# Minibinder variants against a Chitinophagaceae sigma-24 subunit

The target is the ECF-subfamily RNA polymerase sigma-24 subunit from Chitinophagaceae, possibly a single domain of it.

Target: MSSLHTFDDSHLLSLLENSNANAFDVLYNRYWDRVLSLAYRKTGDLMEAENIVQDVFVSLWKRRKSLKITSDFSNYLFISVKYRTLKFLAKKASARSISLDLASDLLDNSTQEYLEFEEIRERLEILVDKLPEMGRLVYKMKSEDKSYKEIAAELNISEKAVDAHLLRARRKLRVELGSFLGCFFL

Starting binder: DESAIEFVQEPIDILKEVLEFFQKDLESGEGLSEKDKEKIKKLIEKTKEHIELLEAEKEKLEAKEAAKAQ

Backbone model:
Amino acid sequence: MSSLHTFDDSHLLSLLENSNANAFDVLYNRYWDRVLSLAYRKTGDLMEAENIVQDVFVSLWKRRKSLKITSDFSNYLFISVKYRTLKFLAKKASARSISLDLASDLLDNSTQEYLEFEEIRERLEILVDKLPEMGRLVYKMKSEDKSYKEIAAELNISEKAVDAHLLRARRKLRVELGSFLGCFFL
Amino acid sequence: DESAIEFVQEPIDILKEVLEFFQKDLESGEGLSEKDKEKIKKLIEKTKEHIELLEAEKEKLEAKEAAKAQ
């Protein structure tokens, strides 16, 4: 099979069940920005949204042999983000009344808000493309789960410089996404 | 129809962790207003209800699987 990226989700999930790491990578790259956009919309915190992305896909890999996804895979991802966001808000609940309100809303709300997530994903892609070149490269490579050492080597910069570029990129994206959504954040 | 047992089980597990976080916050009382305590009590009730609904759905799926095996 010369090109896994053309396979539909159902076929990729079947390969994933058999521990095919390349099928996992295809699913990750296909959906990471959607999962990130959803988690960010719900948390208002880009760093926590990135943690949720990692947790969603780590859980998918760990459960790959027993997980029976009989519905749309994107629906599985949205539900995974919903409950992980709720866990984040519950951990943050002390002294933050707004976190309690958001947790209540998540328990009450439907998970079929997929079209709104596509709009956020498209906006995130535009914003990433507008980053200064080095910040854009570092952000994309980190989103592909490369280590600071690997990024530093590939871009011929120090690991401290990688961290500085990533911090600046994340800060800019948080501000720009916040302005786009026109909502208050936790 | 569209649900798998594992698909329902993961949310159940997460919600049980969420319930523990809320219960700990209420028990400690640390930095909580009475308004926030009331919100946490309502969240505990909602979380328990949500767990019950998902466990009922899981039981339906298990019964459906058992019927197919017959």

All structures and binding effects here are computed predictions, not measurements.

## Both binder helices and their ends

Tryptophan in place of binder Phe7 likely favors complex formation. In the first helix, phenylalanine rests against target Tyr76, while tryptophan also reaches Leu67 and Ile79. The larger ring probably covers more of this hydrophobic patch. This variant becomes the parent, the design that subsequent mutations build on.

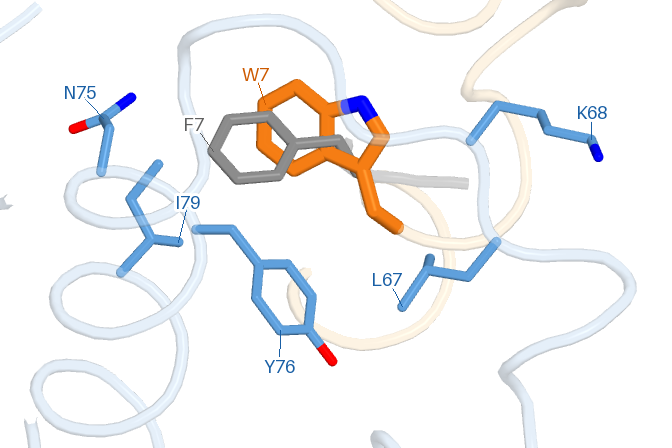
Tryptophan (new side chain, orange) in place of Phe7 (old, gray), near target Leu67, Tyr76 and Ile79 (blue). Throughout, dashed lines are the polar contacts of just the one model drawn; only those that persist from model to model count as bonds in the text.

The model says alanine in place of binder His50 weakens the interface. This second-helix histidine hydrogen-bonds to target Tyr83 and the backbone of Leu107, and leans against Leu107. A methyl group cannot make those bonds, a plausible cause, though the variant's placement is too uncertain to read. His50 stays.

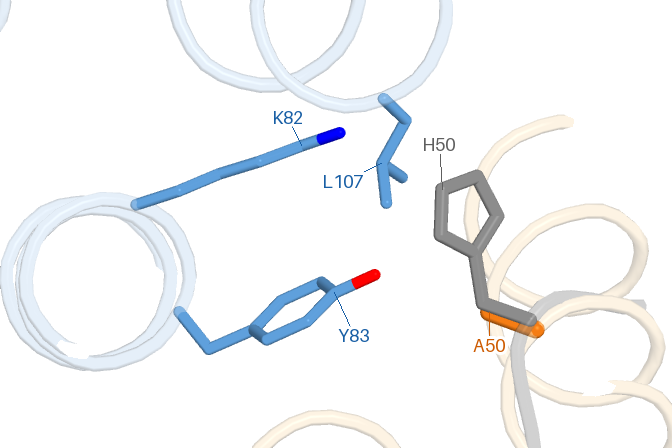
Alanine in place of His50, laid onto the parent's pose near target Tyr83 and Leu107.

Carrying leucine in place of Glu2 and proline in place of Glu17, the binder is predicted to bind far more weakly than the parent. Glu2 only grazes target Lys68, whereas Glu17 forms a salt bridge with target Lys87. Proline removes that charge and may distort the first helix, but no reliable pose emerges and the mutations cannot be separated. Both are dropped.

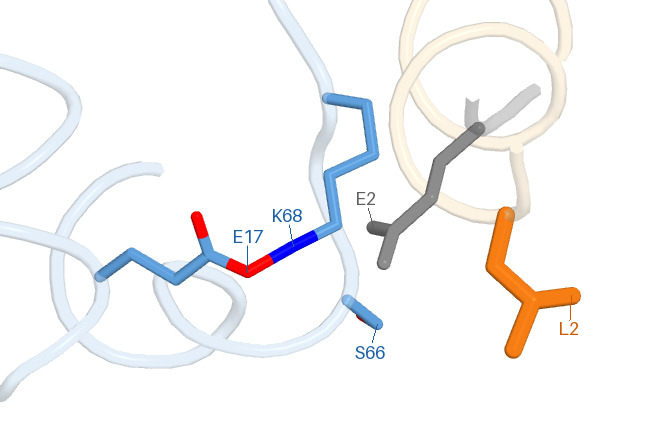
Leucine in place of Glu2, laid onto the parent's pose near target Ser66 and Lys68.

Phenylalanine in place of binder Leu54 likely favors complex formation. From the second helix, leucine meets target Tyr83; the ring meets Ile79 as well, apparently filling more nonpolar space. Farther away, binder Asp25 gains contact with target Ser94, including a hydrogen bond to its backbone. Phe54 is kept.

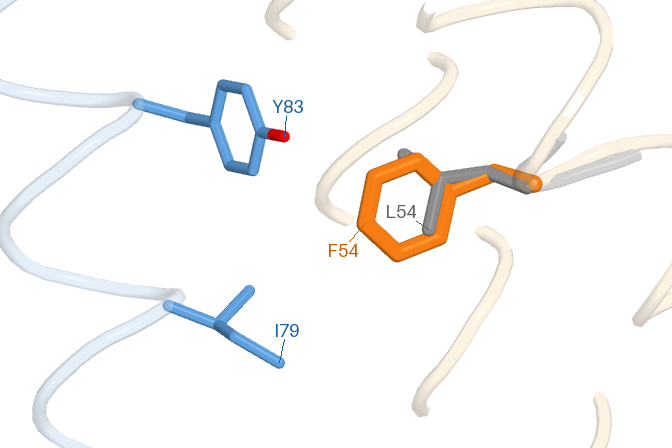
Phenylalanine in place of Leu54, beside target Ile79 and Tyr83.

The model says glutamate in place of binder Leu53, with arginine in place of Lys60, leaves the interface about as strong as before. Neither second-helix position holds a lasting contact with the target, before or after, which fits the result. The parent is unchanged.

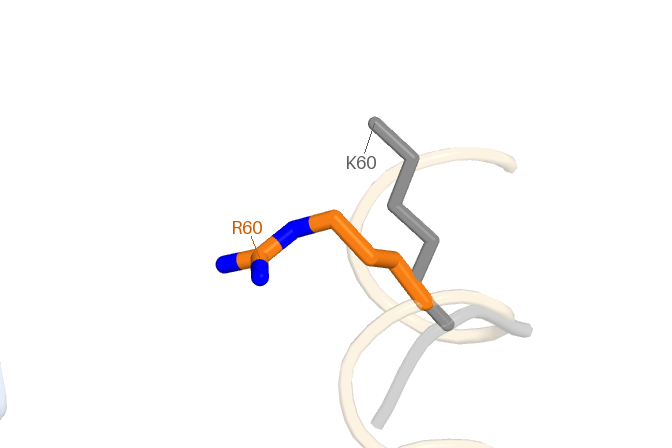
Arginine in place of Lys60, with no target residue near enough to draw.

## The face of the first helix

Carrying asparagine in place of Ile14 and alanine in place of Val18, the binder is predicted to bind more strongly than the parent. Ile14 lies against target Tyr83, Arg84 and Lys87; asparagine still meets the first two and hydrogen-bonds to Lys87. Val18 touches target Leu86, Lys87 and Ala90, but alanine touches only Leu86. Binder Glu10 also gains a hydrogen bond to target Ser80, while binder Lys46 leaves target Leu107. A polar partner for the lysine, reduced bulk, or both could be responsible. Both mutations carry forward.

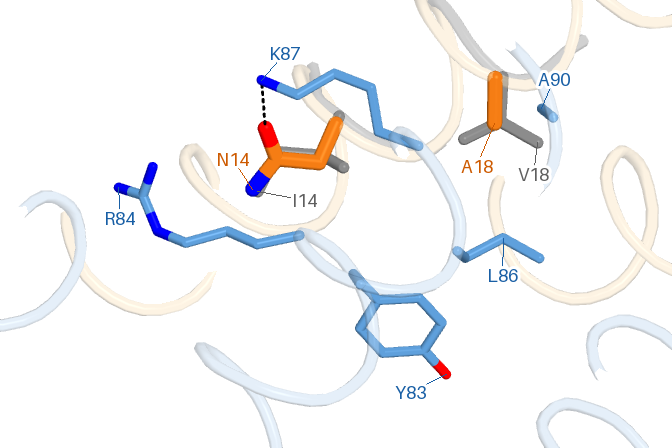
Asparagine in place of Ile14 and alanine in place of Val18, by target Tyr83, Arg84, Leu86 and Lys87.

Glycine in place of binder Ser3, with glutamate in place of Leu53, likely favors complex formation. Serine scarcely reaches target Lys68, whereas glycine makes a backbone-to-backbone hydrogen bond with Ser66 in the same loop. Binder Asp1 now meets target Lys68, and position 53 still has no lasting contact. The contacts point toward glycine, though this variant does not isolate it. Both mutations stay.

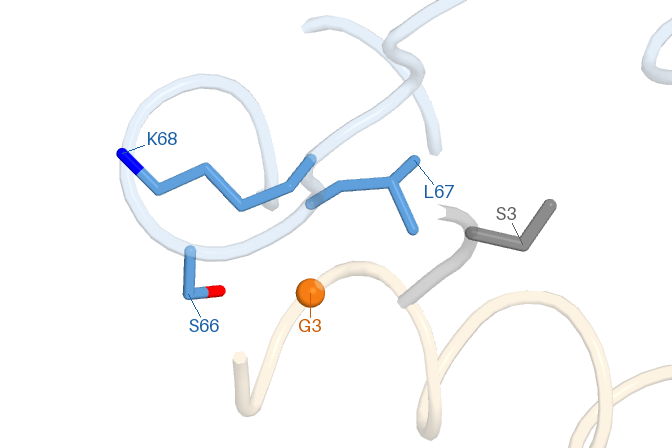
Glycine in place of Ser3 near target Ser66, Leu67 and Lys68, with the old binder laid onto the new pose.

The model says glutamine in place of binder Pro11 strengthens the interface. Proline touches target Ile79 and Tyr83, and glutamine only Ile79. Binder Trp7 takes over from Glu10 in hydrogen-bonding to target Ser80, and binder Asn14 loses target Arg84. These contacts do not clearly explain the gain; a more regular helix that still reaches Ile79 may contribute. Gln11 joins the parent.

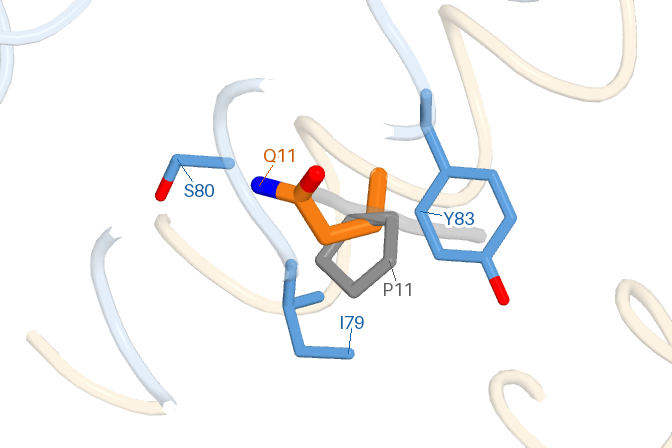
Glutamine in place of Pro11, near target Ile79, Ser80 and Tyr83.

## Along the target from Leu86 to Leu107

Carrying asparagine in place of Thr47, the binder is expected to bind more weakly than the parent. This second-helix threonine only brushes target Leu107, and asparagine brushes Leu86 too. Binder Gln11 loses target Ile79. An amide may sit poorly between leucines, but such faint contacts explain little. Thr47 remains.

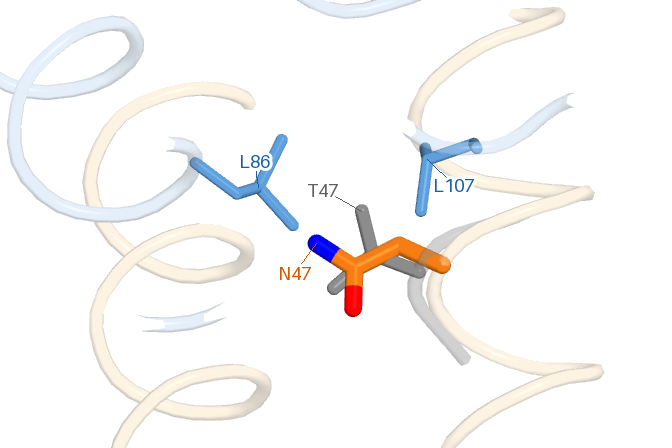
Asparagine in place of Thr47, near target Leu86 and Leu107.

Isoleucine in place of binder Ala18 likely disfavors complex formation strongly. It adds target Lys87 to alanine's contact with Leu86, but binder Gln11, Asn14 and Phe22 lose target Ile79, Tyr83 and Leu86, respectively. The branched side chain seems to prop the helices apart, consistent with the earlier gain when valine was replaced. Ala18 stays.

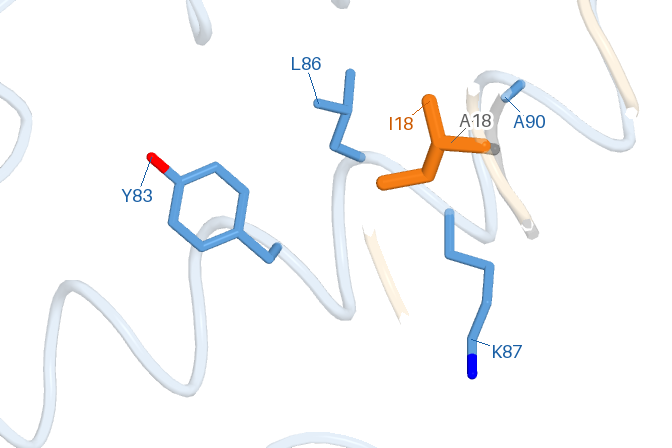
Isoleucine in place of Ala18, among target Tyr83, Leu86, Lys87 and Ala90.

The model says threonine in place of binder Asp36 greatly weakens the interface. Early in the second helix, aspartate hydrogen-bonds to target Ser97 and lies against Leu100. Threonine loses the bond and hardly reaches Leu100, while binder Asp25 and Lys39 lose their packing against target Ser94 and Leu100. The carboxylate appears to anchor this end, and it is retained.

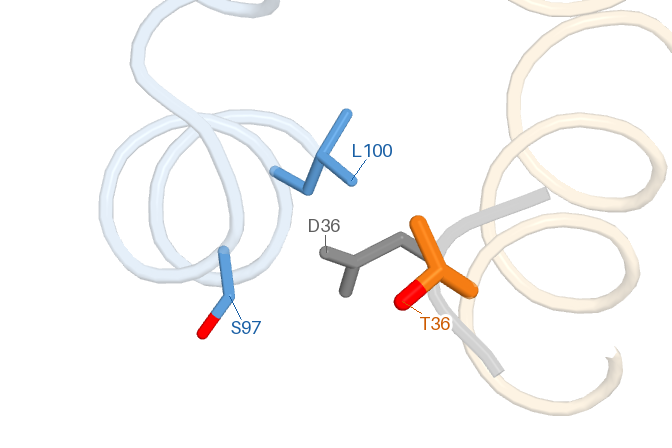
Threonine in place of Asp36, by target Ser97 and Leu100.

Carrying asparagine in place of Gln11 and leucine in place of Asp25, the binder is predicted to bind far more weakly than the parent. The shorter amide loses target Ile79 and only skims Ser80. Leucine cannot reproduce aspartate's hydrogen bond to the backbone of target Ser94, and merely grazes Leu100. Binder Asp36 also loses its bond to target Ser97. Either mutation could be responsible, and neither is kept.

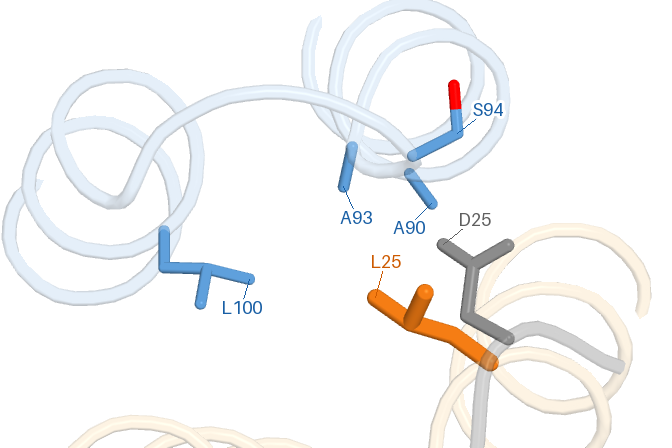
Leucine in place of Asp25, near target Ala90, Ala93, Ser94 and Leu100.

## Basic residues and the target loop

Tyrosine in place of binder Glu17 likely disfavors complex formation strongly. Glutamate lies against target Lys87. Tyrosine touches both Lys87 and Lys91, but binder Asn14 loses its hydrogen bond to Lys87. Negative charge seems to suit these lysines better than a broad ring does. Glu17 stays.

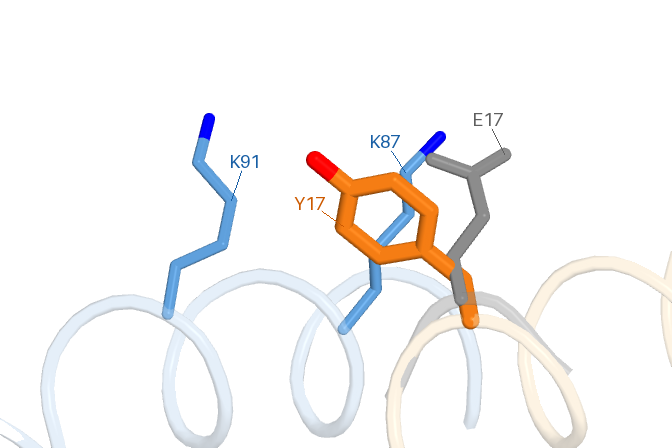
Tyrosine in place of Glu17, beside target Lys87 and Lys91.

The model says histidine in place of binder Glu10 greatly weakens the interface. Glutamate forms salt bridges with target Arg63 and Arg84 and hydrogen-bonds to Ser59. Histidine merely rests against Arg63, and binder Gln11 loses target Ile79. A new hydrogen bond from binder Lys46 to target Ser104 apparently cannot make up for the lost charge pairing. Glu10 remains.

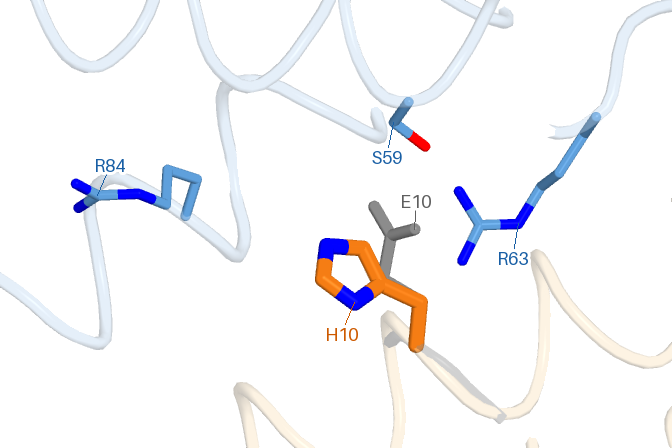
Histidine in place of Glu10, among target Ser59, Arg63 and Arg84.

Carrying alanine in place of Gly3 and methionine in place of Ile40, the binder is expected to bind far more weakly than the parent. Alanine touches target Ser66 and Leu67 but lacks glycine's backbone hydrogen bond. Methionine meets target Leu100 as isoleucine does, though binder Lys39 loses that contact. Binder Lys46 shifts from target Leu107 to Ser104. This variant cannot apportion the loss, and both mutations are dropped.

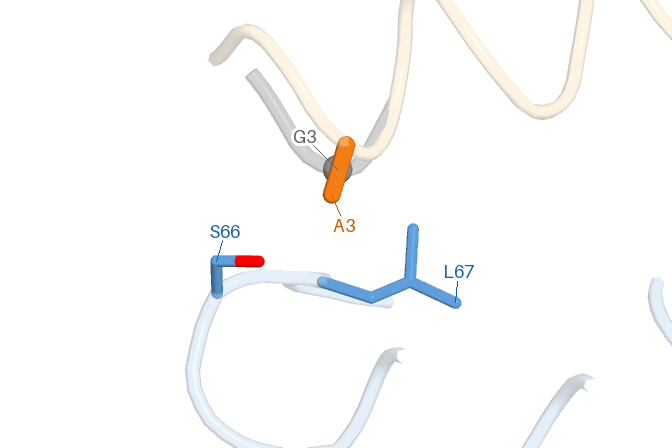
Alanine in place of Gly3, beside target Ser66 and Leu67.

Alanine in place of binder Gly3, on its own, likely disfavors complex formation strongly. Again, contact with target Ser66 and Leu67 replaces the backbone bond, a loss not offset by binder Trp7 reaching target Arg63 or binder Lys46 bonding to target Ser104. Serine lacks the backbone bond too, suggesting that even a small side chain obstructs the approach to the loop. This mutation could account for the preceding result, leaving methionine's effect unknown. Gly3 stays.

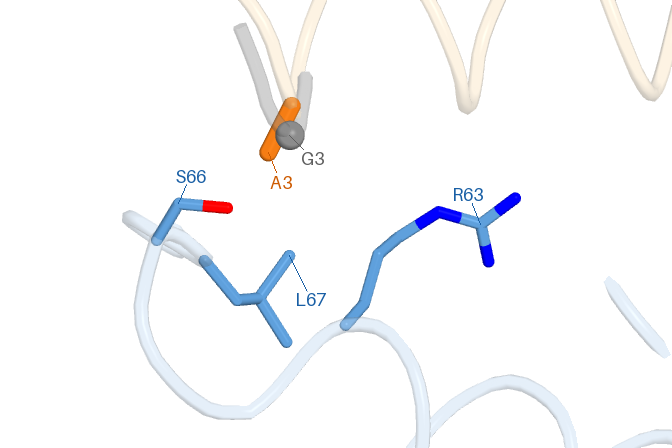
Alanine alone in place of Gly3, near target Arg63, Ser66 and Leu67.

## The whole interface

The best design is the variant that introduces Gln11, and it also carries Gly3, Trp7, Asn14, Ala18, Glu53 and Phe54. It is predicted to bind far better than the starting binder, with a confidently modelled interface.

Final binder: DEGAIEWVQEQIDNLKEALEFFQKDLESGEGLSEKDKEKIKKLIEKTKEHIEEFEAEKEKLEAKEAAKAQ

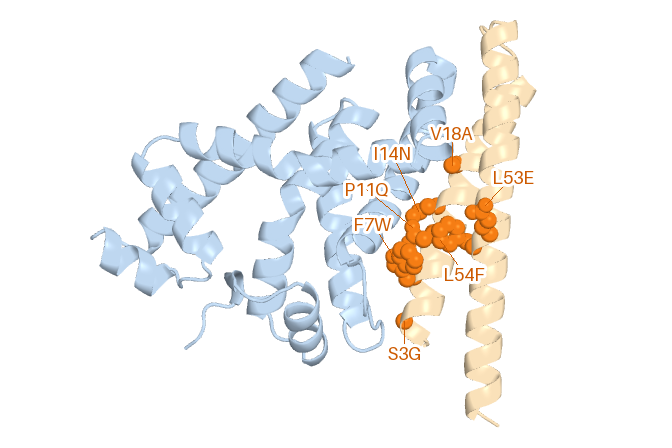
The final complex, with the target pale blue, the binder pale orange and side chains that differ from the start as orange spheres.

The predictions favor large aromatics at binder positions 7 and 54, covering target Tyr76, Ile79 and Tyr83, with glutamine at 11 also reaching Ile79. They favor glycine at 3 against the target's Ser66 loop, and alanine at 18, paired with asparagine at 14, facing target Leu86 and Lys87.

Among polar contacts, they favor glutamate at binder position 10 for target Arg63 and Arg84, glutamate at 17 beside Lys87, aspartate at 36 for Ser97, and histidine at 50 for Tyr83 and Leu107. Binder Asp25 bonds to target Ser94 but is never changed alone. Binder Leu15, Phe21, Phe22, Ile40 and Leu43 supply hydrophobic contacts whose individual worth is untested.

The predictions argue against added bulk at binder positions 3 and 18, asparagine at 47, and trading the acidic or hydrogen-bonding anchors for side chains that merely touch the target.